# Designing a minibinder against an Rrf2 family protein

How does a small protein hold on to a surface crowded with arginines? Each arginine offers a positive charge at the end of a long, flexible side chain, and any partner must compete with water for it. This site, on an Rrf2 family protein from Actinomycetes, mixes such arginines with a phenylalanine, an aspartate and exposed backbone.

The target sequence, which may be one domain of the protein, is: MHVTARSDYAIRAMLVIAAHDPVSVTAETLARAQKIPPSFLRGILTDLRRANLVFAQRGNEGGFTLARRAETIFVGDVLRAVGGGFTSVRGFSTADVVYFGEAVPLRAVWLDVEASIGAVVDSVSLATLLESQGAEVSRRQTA

The starting binder, 66 residues long, is: ETFLEWLMKNGSKEDIKRALTHLINNYKVDEAKRAKGEPVEPDPDEDLTEEQYQSHKKLLAELEAQ

Co-folded model of the target and the binder:
């Protein structure tokens, strides 16, 4: 699996939003906090809003908040929102790839790989990642 | 199915209150713009009618009282 720049930035943006929630975070603050190119971030935030992961507050002082609790938003949710899937085969989704002859069983192999990735990324919430960050900081400060 | 409807079936009380607060606040911002003659971008997924706005305010007040 190759994590694209877009997917990496989306997860980092979501973590900043989750860490500040319920206080809104502007796109400018997100870009600075995680060193995300602003042009990239605009498209990412649009995808996240359309996927019901964030709310965009209207008005001149608008910003972003979580659409639901961080415990209910998983890494896989963010990946699907900005990338549509976890794997591709020659530019096709694993569901759409077609094989013939001796190669027919390969599709099942790729589906199993995709399911295994899903099992990991759909078990890790944004809340879990933020708790892990807090635990790491505490251990280093007391070690 | 709207995101609020999905939350009513699947979400916590906190998530429902969060969504109601968001929808209500955006309605208020849009109404303030209309009162000033400023343009409002339509959002068919989130825009509320006046009737929906009053209903959502009532529901939010009920949830906050619990």
């Amino acid at each position: 699996m190759h994590v694209t720049a877009r997917s990496d930035y989306a997860i980092r943006a979501m973590l900043v939003i989750a860490a500040h929630d319920p206080v809104s975070v502007t796109a400018e603050t997100l870009a600075r906090a995680q060193k995300i190119p602003p042009s990239f971030l605009r498209g990412i935030l649009t995808d996240l809003r359309r996927a019901n992961l964030v709310f965009a507050q209207r008005g001149n002082e608008g910003g972003f908040t979580l659409a639901r609790r961080a415990e209910t938003i998983f890494v896989g949710d963010v990946l699907r929102a900005v990338g549509g899937g976890f794997t591709s085969v020659r530019g096709f989704s694993t569901a759409d790839v077609v094989y013939f002859g001796e190669a027919v069983p390969l599709r099942a192999v790729w589906l199993d790989v995709e399911a295994s990735i899903g099992a990991v990324v759909d078990s890790v919430s944004l809340a879990t990642l933020l708790e892990s960050q807090g635990a790491e900081v505490s251990r280093r400060q007391t070690a | 199915e709207t995101f609020l409807e999905w939350l009513m079936k699947n979400g916590s009380k906190e998530d429902i209150k969060r969504a109601l607060t968001h929808l209500i606040n955006n309605y208020k911002v849009d109404e303030a713009k209309r009162a000033k003659g400023e343009p409002v971008e339509p959002d068919p997924d989130e825009d509320l009618t006046e009737e929906q706005y009053q209903s959502h305010k009532k529901l939010l007040a009920e949830l906050e009282a619990q």

Every structure and outcome here reflects a computed view of the interface, and none comes from a laboratory measurement. Each design mutates the parent sequence, meaning the best binder so far, and is compared with it.

## The helices facing target Phe55 and Arg69

The first design carries R18L, in the binder's second helix. Arg18 forms a salt bridge with target Asp21 and lies against target Phe55 and Ala67. For binding to the target, R18L is predicted to be very harmful. The mutant cannot be placed on the target with any certainty. Leucine is hydrophobic but cannot pair with a carboxylate, so the lost charge is a plausible cause.

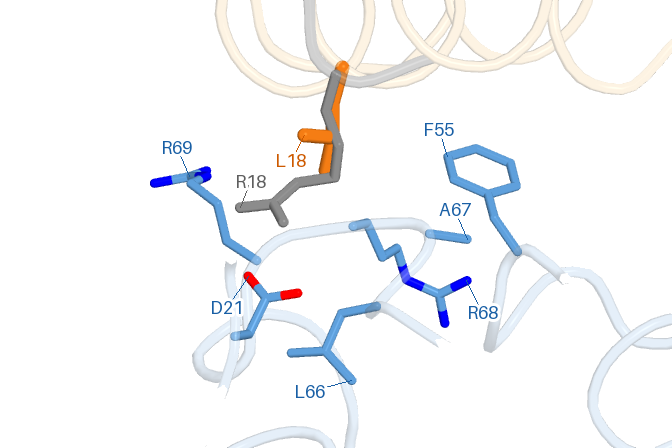
R18L near target Asp21, Phe55 and Ala67, with the old side chain gray, the new one orange and target residues blue. Dashes in these pictures mark polar contacts in a single prediction; the text counts only contacts that most of the models share.

F3Y changes the first helix, where Phe3 rests against target Asn52, Phe55 and Ala67. With this mutation, modelled contact with the target should strengthen. Tyr3 keeps those neighbours and adds a hydrogen bond to the backbone of target Ala67, probably because its hydroxyl reaches a polar partner while the ring stays seated. F3Y joins the parent sequence.

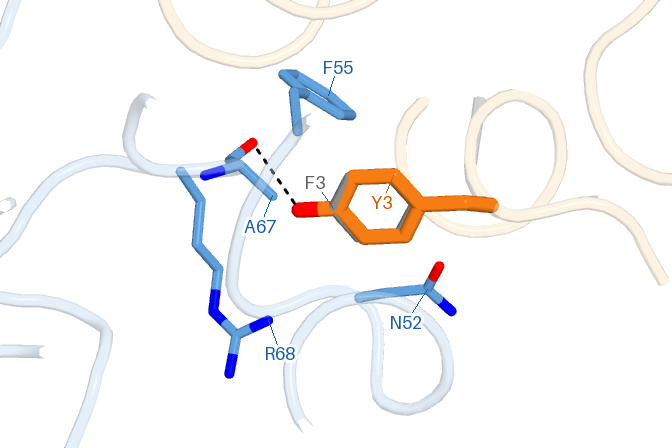
F3Y beside target Asn52, Phe55, Ala67 and Arg68.

The next design combines D15S and E41D. Binder Asp15 touches target Arg68 and holds target Arg69 by a salt bridge and a hydrogen bond to its backbone, while binder Glu41 uses its own backbone to bond with target Arg58. Relative to the parent sequence, the pair sharply reduces predicted binding. Ser15 has no lasting contact, whereas Asp41 keeps the backbone bond. Binder Tyr3 also loses its hydrogen bond, and binder Arg18 trades its packing for a bond to the backbone of target Leu66. Losing Asp15 seems the likelier cause, though the mutations are not separated.

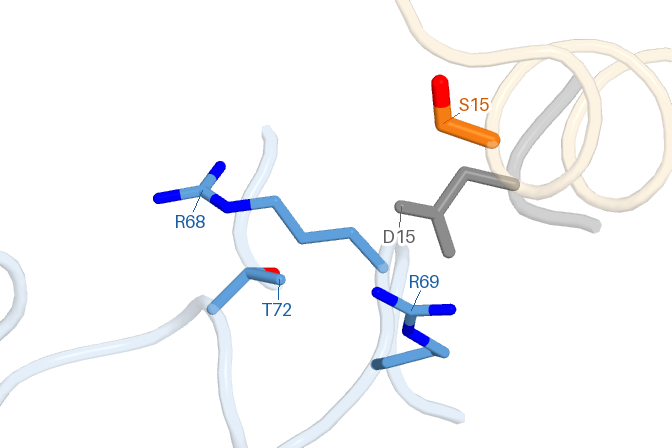
D15S with target Arg68, Arg69 and Thr72.

S12W and E46D alter two loop residues: Ser12, which hydrogen-bonds to target Arg69, and Glu46, which only grazes target Arg49 and Phe55. Together they are predicted to harm binding. Trp12 leans on target Arg69, and Asp46 gains a salt bridge with target Arg49. Replacing a small polar residue with a bulky ring may cost more than the new bridge returns.

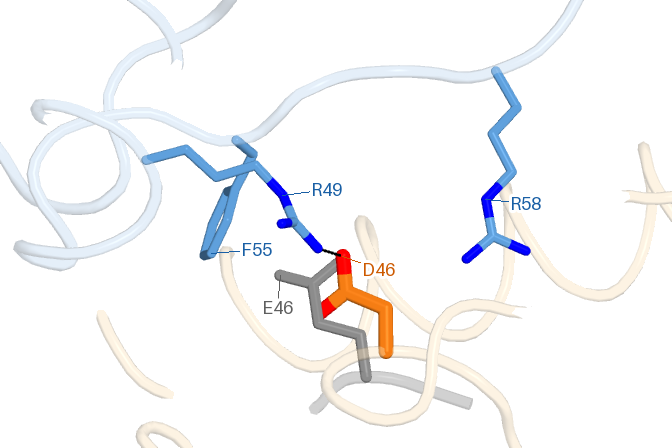
E46D with target Arg49, Phe55 and Arg58.

Y3L comes paired with Q52D. Binder Tyr3 contacts target Asn52, Phe55 and Ala67, while binder Gln52, in the third helix, has no regular partner on the target. When both are applied, the computed interaction weakens greatly. Leu3 loses both the packing and the hydrogen bond at target Ala67, Asp52 remains unengaged, and binder Arg18 gains a bond to the backbone of target Leu66. Leucine's shorter reach is a reasonable suspect, but an effect of Asp52 cannot be excluded.

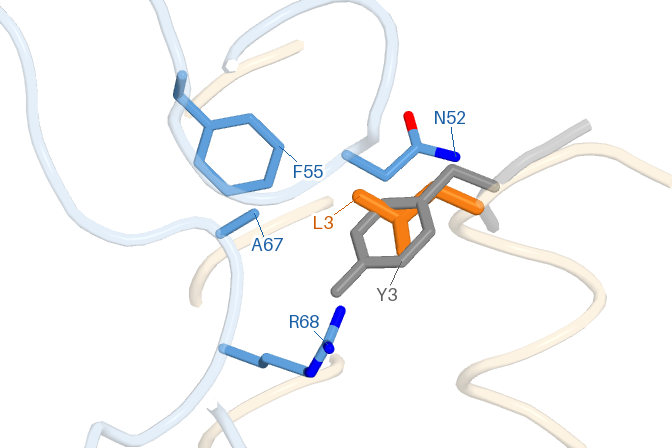
Y3L beside target Asn52, Phe55 and Ala67.

A19D replaces a small residue of the second helix that sits against target Phe55. Its expected effect on binding is a severe reduction. No reliable bound arrangement emerges. A likely explanation is that a carboxylate pressed against an aromatic ring must shed water without gaining a compensating partner.

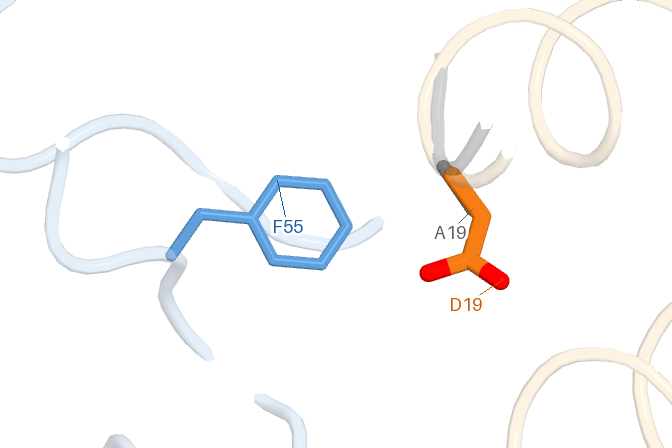
A19D next to target Phe55.

## The loop and helix facing target Arg49, Arg58 and Asp21

D45M lies in the loop after the second helix, where Asp45 makes only glancing contact with target Arg49. For binding, this mutation is predicted to be beneficial. Met45 settles against target Arg49 and Arg50, and neighbouring binder Glu46 gains a salt bridge with target Arg49. Arginine has a hydrocarbon stem as well as a charged tip, and a flexible nonpolar side chain may suit that stem. D45M is carried forward alongside F3Y.

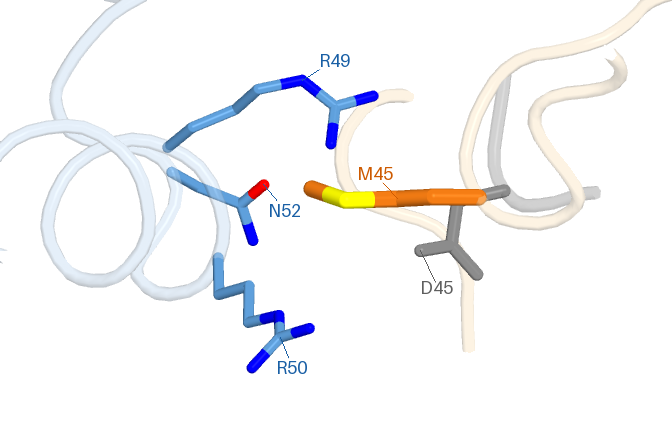
D45M with target Arg49, Arg50 and Asn52.

R18W and E46L are made together. Binder Arg18 pairs with target Asp21 and touches target Phe55, Ala67 and Arg68, while binder Glu46 pairs with target Arg49. With both mutations, modelled contact should weaken drastically. The binder's position becomes too uncertain to assign contacts. Removing both salt bridges could explain this, as could tryptophan's bulk.

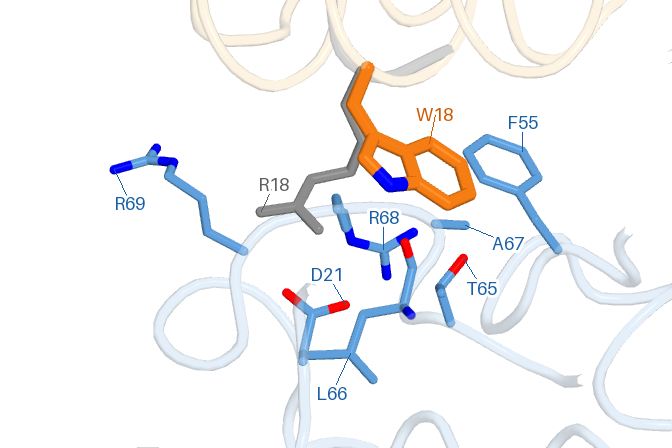
R18W, laid onto the earlier design's pose, near target Asp21, Phe55 and Ala67.

D47S changes a loop aspartate that forms a salt bridge with target Arg58. Compared with the parent sequence, the variant lowers predicted binding. Ser47 makes no persistent contact, which suggests that the charge pair is useful in this setting.

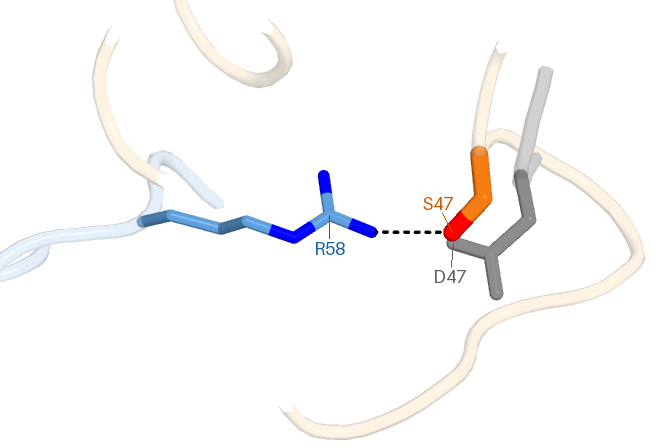
D47S beside target Arg58.

N26F acts on the second helix, where Asn26 lies against target Arg58 and hydrogen-bonds to the backbone of target Ala56 and Arg58. The mutation is predicted to be of little consequence for binding. Phe26 rests on target Arg58 without those hydrogen bonds, and binder Asp43 and Asp47 lose their salt bridges to it. Packing by the ring may roughly offset these losses. The parent sequence keeps Asn26.

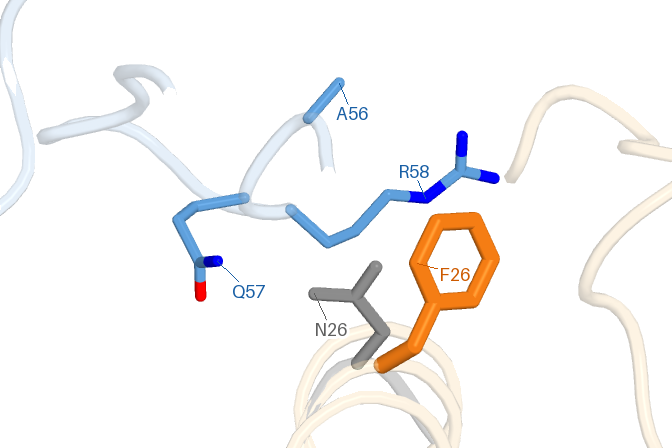
N26F with target Ala56, Gln57 and Arg58.

R18Q and D43N replace charges with neutral amides. Binder Arg18 bridges to target Asp21, and binder Asp43 to target Arg49 and Arg58. When they are applied, the computed hold on the target becomes far weaker. Gln18 bonds only to the backbone of target Leu66, Asn43 merely brushes the two arginines, and binder Glu46 loses its bridge to target Arg49. Lost charge pairing probably matters, though the blame cannot be divided between the sites.

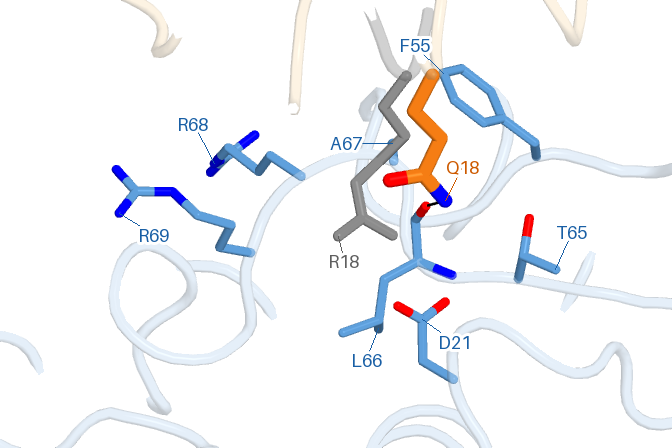
R18Q near target Asp21, Phe55 and Leu66.

E46D, on its own, shortens the binder acid that pairs with target Arg49. This does essentially nothing to predicted binding. Asp46 makes the same salt bridge, so either length appears adequate here, and the parent sequence is unchanged.

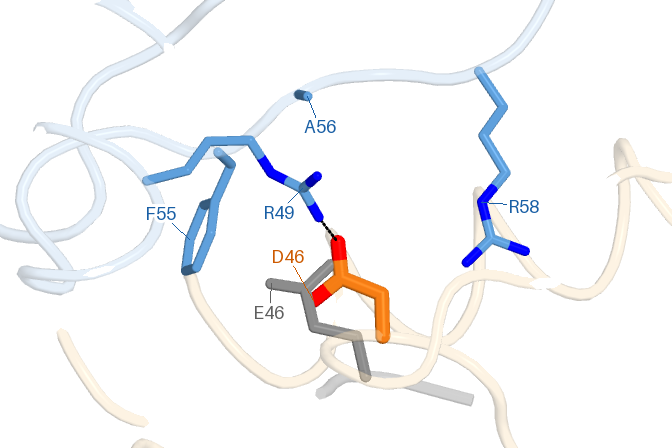
E46D with target Arg49, Phe55, Ala56 and Arg58.

Another design applies N26F and E46D together, changing the asparagine bonded to the backbone of target Ala56 and Arg58 and the glutamate paired with target Arg49. The combination is predicted to benefit binding. Phe26 lies on target Arg58, and Asp46 bridges to target Arg49. Binder Asp47 loses its bridge to target Arg58, but binder Asp43 keeps the one it lost with N26F alone. Perhaps the shorter acid helps the loop accommodate the ring, which would explain why two individually neutral mutations help as a pair. Both enter the parent sequence.

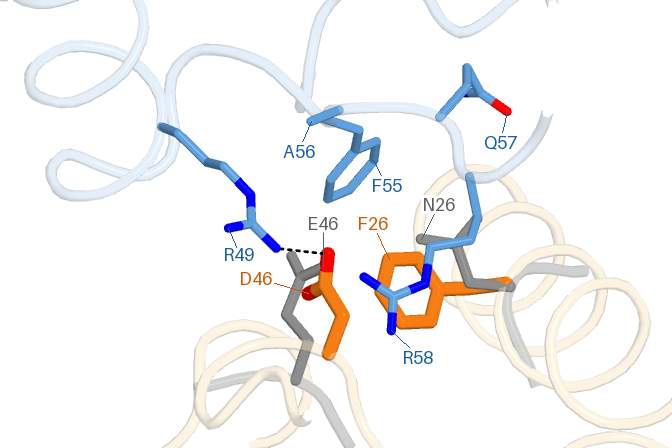
N26F and E46D with target Arg49, Phe55, Ala56, Gln57 and Arg58.

## Contacts around target Ala67, Arg58 and Asp21

Y3F and F26N restore two starting residues. Binder Tyr3 touches target Asn52, Phe55 and Ala67, bonding to that alanine's backbone, and binder Phe26 lies on target Arg58. With these reversions, modelled contact should weaken. Phe3 keeps the packing but lacks the hydrogen bond. Asn26 recovers its bonds to the target backbone and binder Asp47 its salt bridge, while binder Glu41 loses its backbone bond to target Arg58. Either reversion may contribute, and the recovered polar contacts evidently do not compensate.

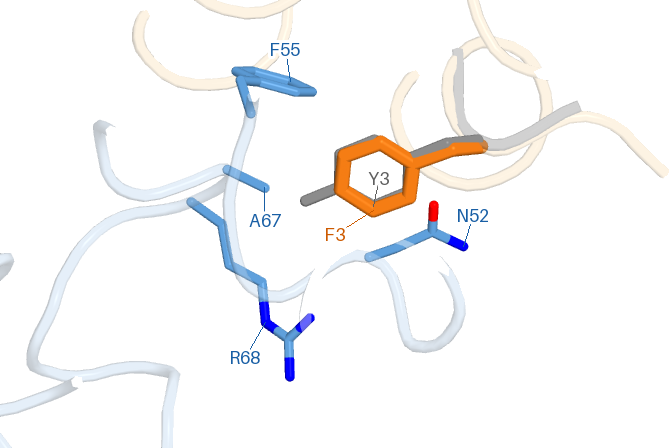
Y3F beside target Asn52, Phe55 and Ala67.

E41R reverses the charge of a loop residue whose backbone hydrogen-bonds to target Arg58. Relative to the parent sequence, expected binding is about the same. Arg41 keeps the bond, presumably because a backbone contact depends little on the side chain. The mutation is not adopted.

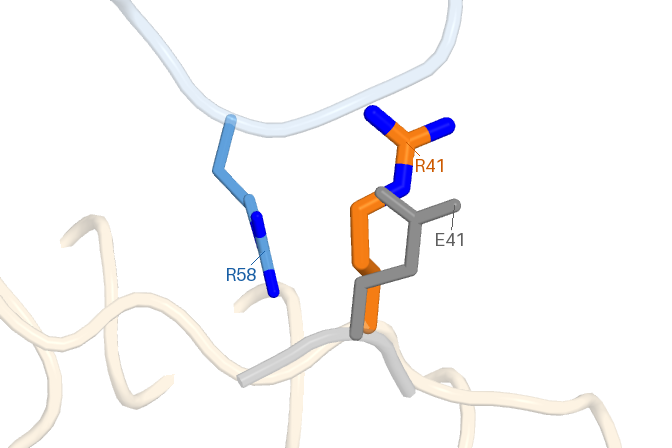
E41R beside target Arg58.

R18D reverses the charge that pairs with target Asp21, at a position also touching target Phe55, Ala67 and Arg68. For binding, it is predicted to be highly damaging. There is no dependable placement of the binder to inspect, but repulsion between binder Asp18 and target Asp21 is a natural inference.

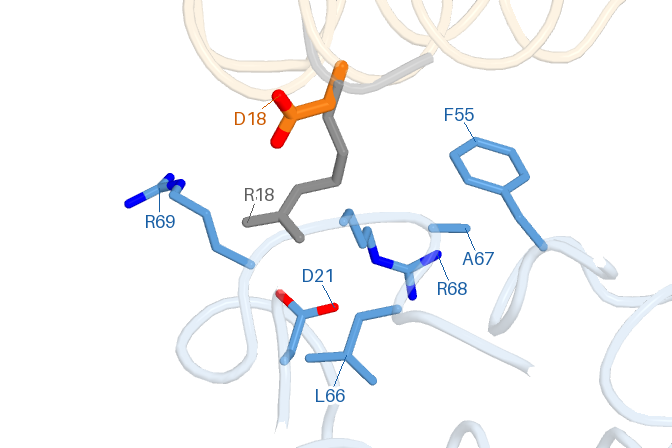
R18D near target Asp21, Phe55, Ala67 and Arg68.

E41Q removes the charge from Glu41, which meets target Arg58 through its backbone. With this mutation, computed contact should persist largely unchanged. Gln41 makes the same bond, again suggesting that side-chain charge matters little here. The parent sequence retains Glu41.

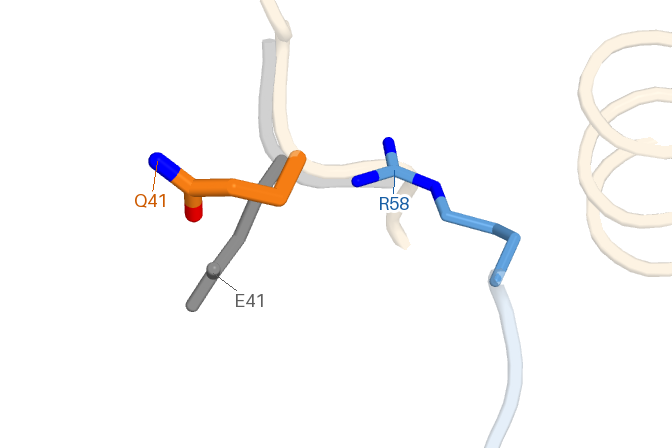
E41Q beside target Arg58.

R18K substitutes another basic residue for the arginine that bridges to target Asp21 and lies against target Phe55, Ala67 and Arg68. The variant leaves predicted binding about where it is. Lys18 keeps the salt bridge, gives up the packing and bonds to the backbone of target Leu66. Among the replacements tried here, only lysine is positive and only lysine is tolerated, which points to charge as the main requirement. Arg18 stays in the parent sequence.

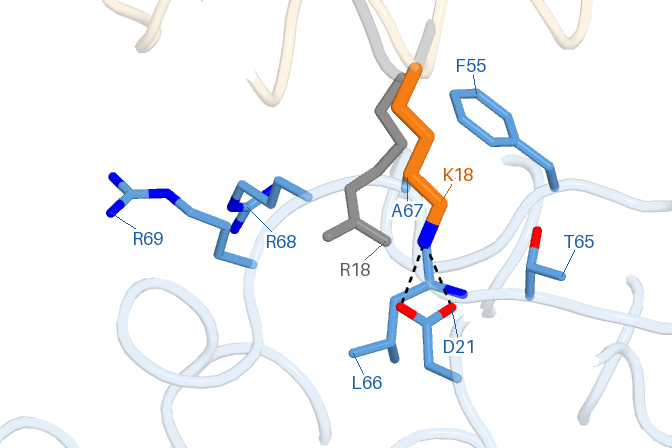
R18K near target Asp21, Phe55 and Leu66.

F26M exchanges the ring resting on target Arg58 for a flexible chain. This is predicted to be harmful to binding. Met26 touches target Gln57 and Arg58 and bonds to the latter through its own backbone, and binder Ser12 gains a hydrogen bond to target Arg69. However, target Arg58 loses its packing with binder Asp30 and its bond to the backbone of binder Glu41. A flat ring may position that arginine for its other partners better than methionine does.

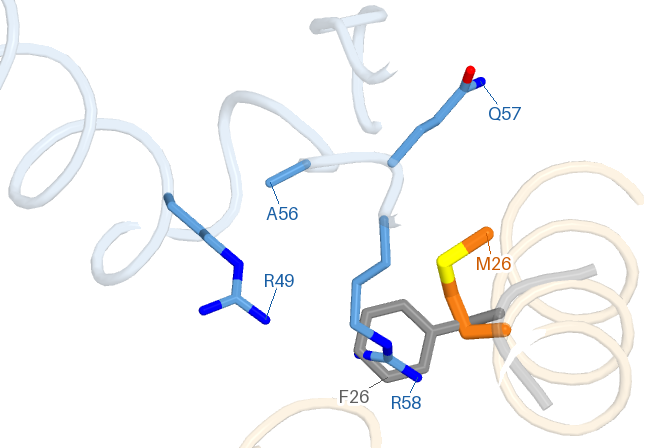
F26M with target Arg49, Ala56, Gln57 and Arg58.

## The interface as a whole

The best design carries F3Y, N26F, D45M and E46D. It is predicted to bind far better than the starting binder, and its interface is modelled with confidence.

Its sequence is: ETYLEWLMKNGSKEDIKRALTHLINFYKVDEAKRAKGEPVEPDPMDDLTEEQYQSHKKLLAELEAQ

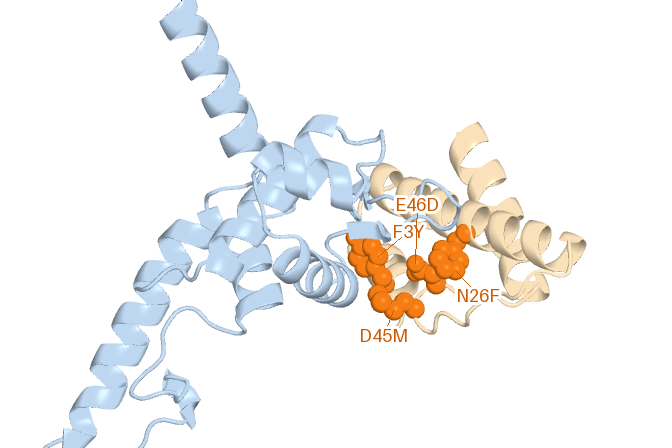
The final complex, with the target pale blue, the binder pale orange and side chains that differ from the start as orange spheres.

Around target Phe55, the predictions favor a binder with tyrosine at position 3, where it both packs and bonds to the backbone of target Ala67, and a small nonpolar residue such as alanine at 19. Binder His22 also lines this patch but is untested. Position 18 calls for arginine or lysine to meet target Asp21. Aspartate at 15 appears worth keeping for target Arg69, although that evidence comes from a double mutation.

Around target Arg49, Arg50 and Arg58, the predictions favor a mixture of charge pairing and packing: acids at binder positions 43 and 46, methionine at 45, and phenylalanine at 26 when aspartate occupies 46. Binder Val29 and Asp30, also untested, add contacts to target Arg58, while position 41 contributes backbone and accepts acidic, neutral or basic side chains.

The changes to avoid, by these predictions, are removing the positive charge at 18, placing an acid at 19 and swapping the ring at 26 for methionine. Replacing binder Asp47 also deserves caution, since serine there is unfavorable in a design where the aspartate bridges to target Arg58.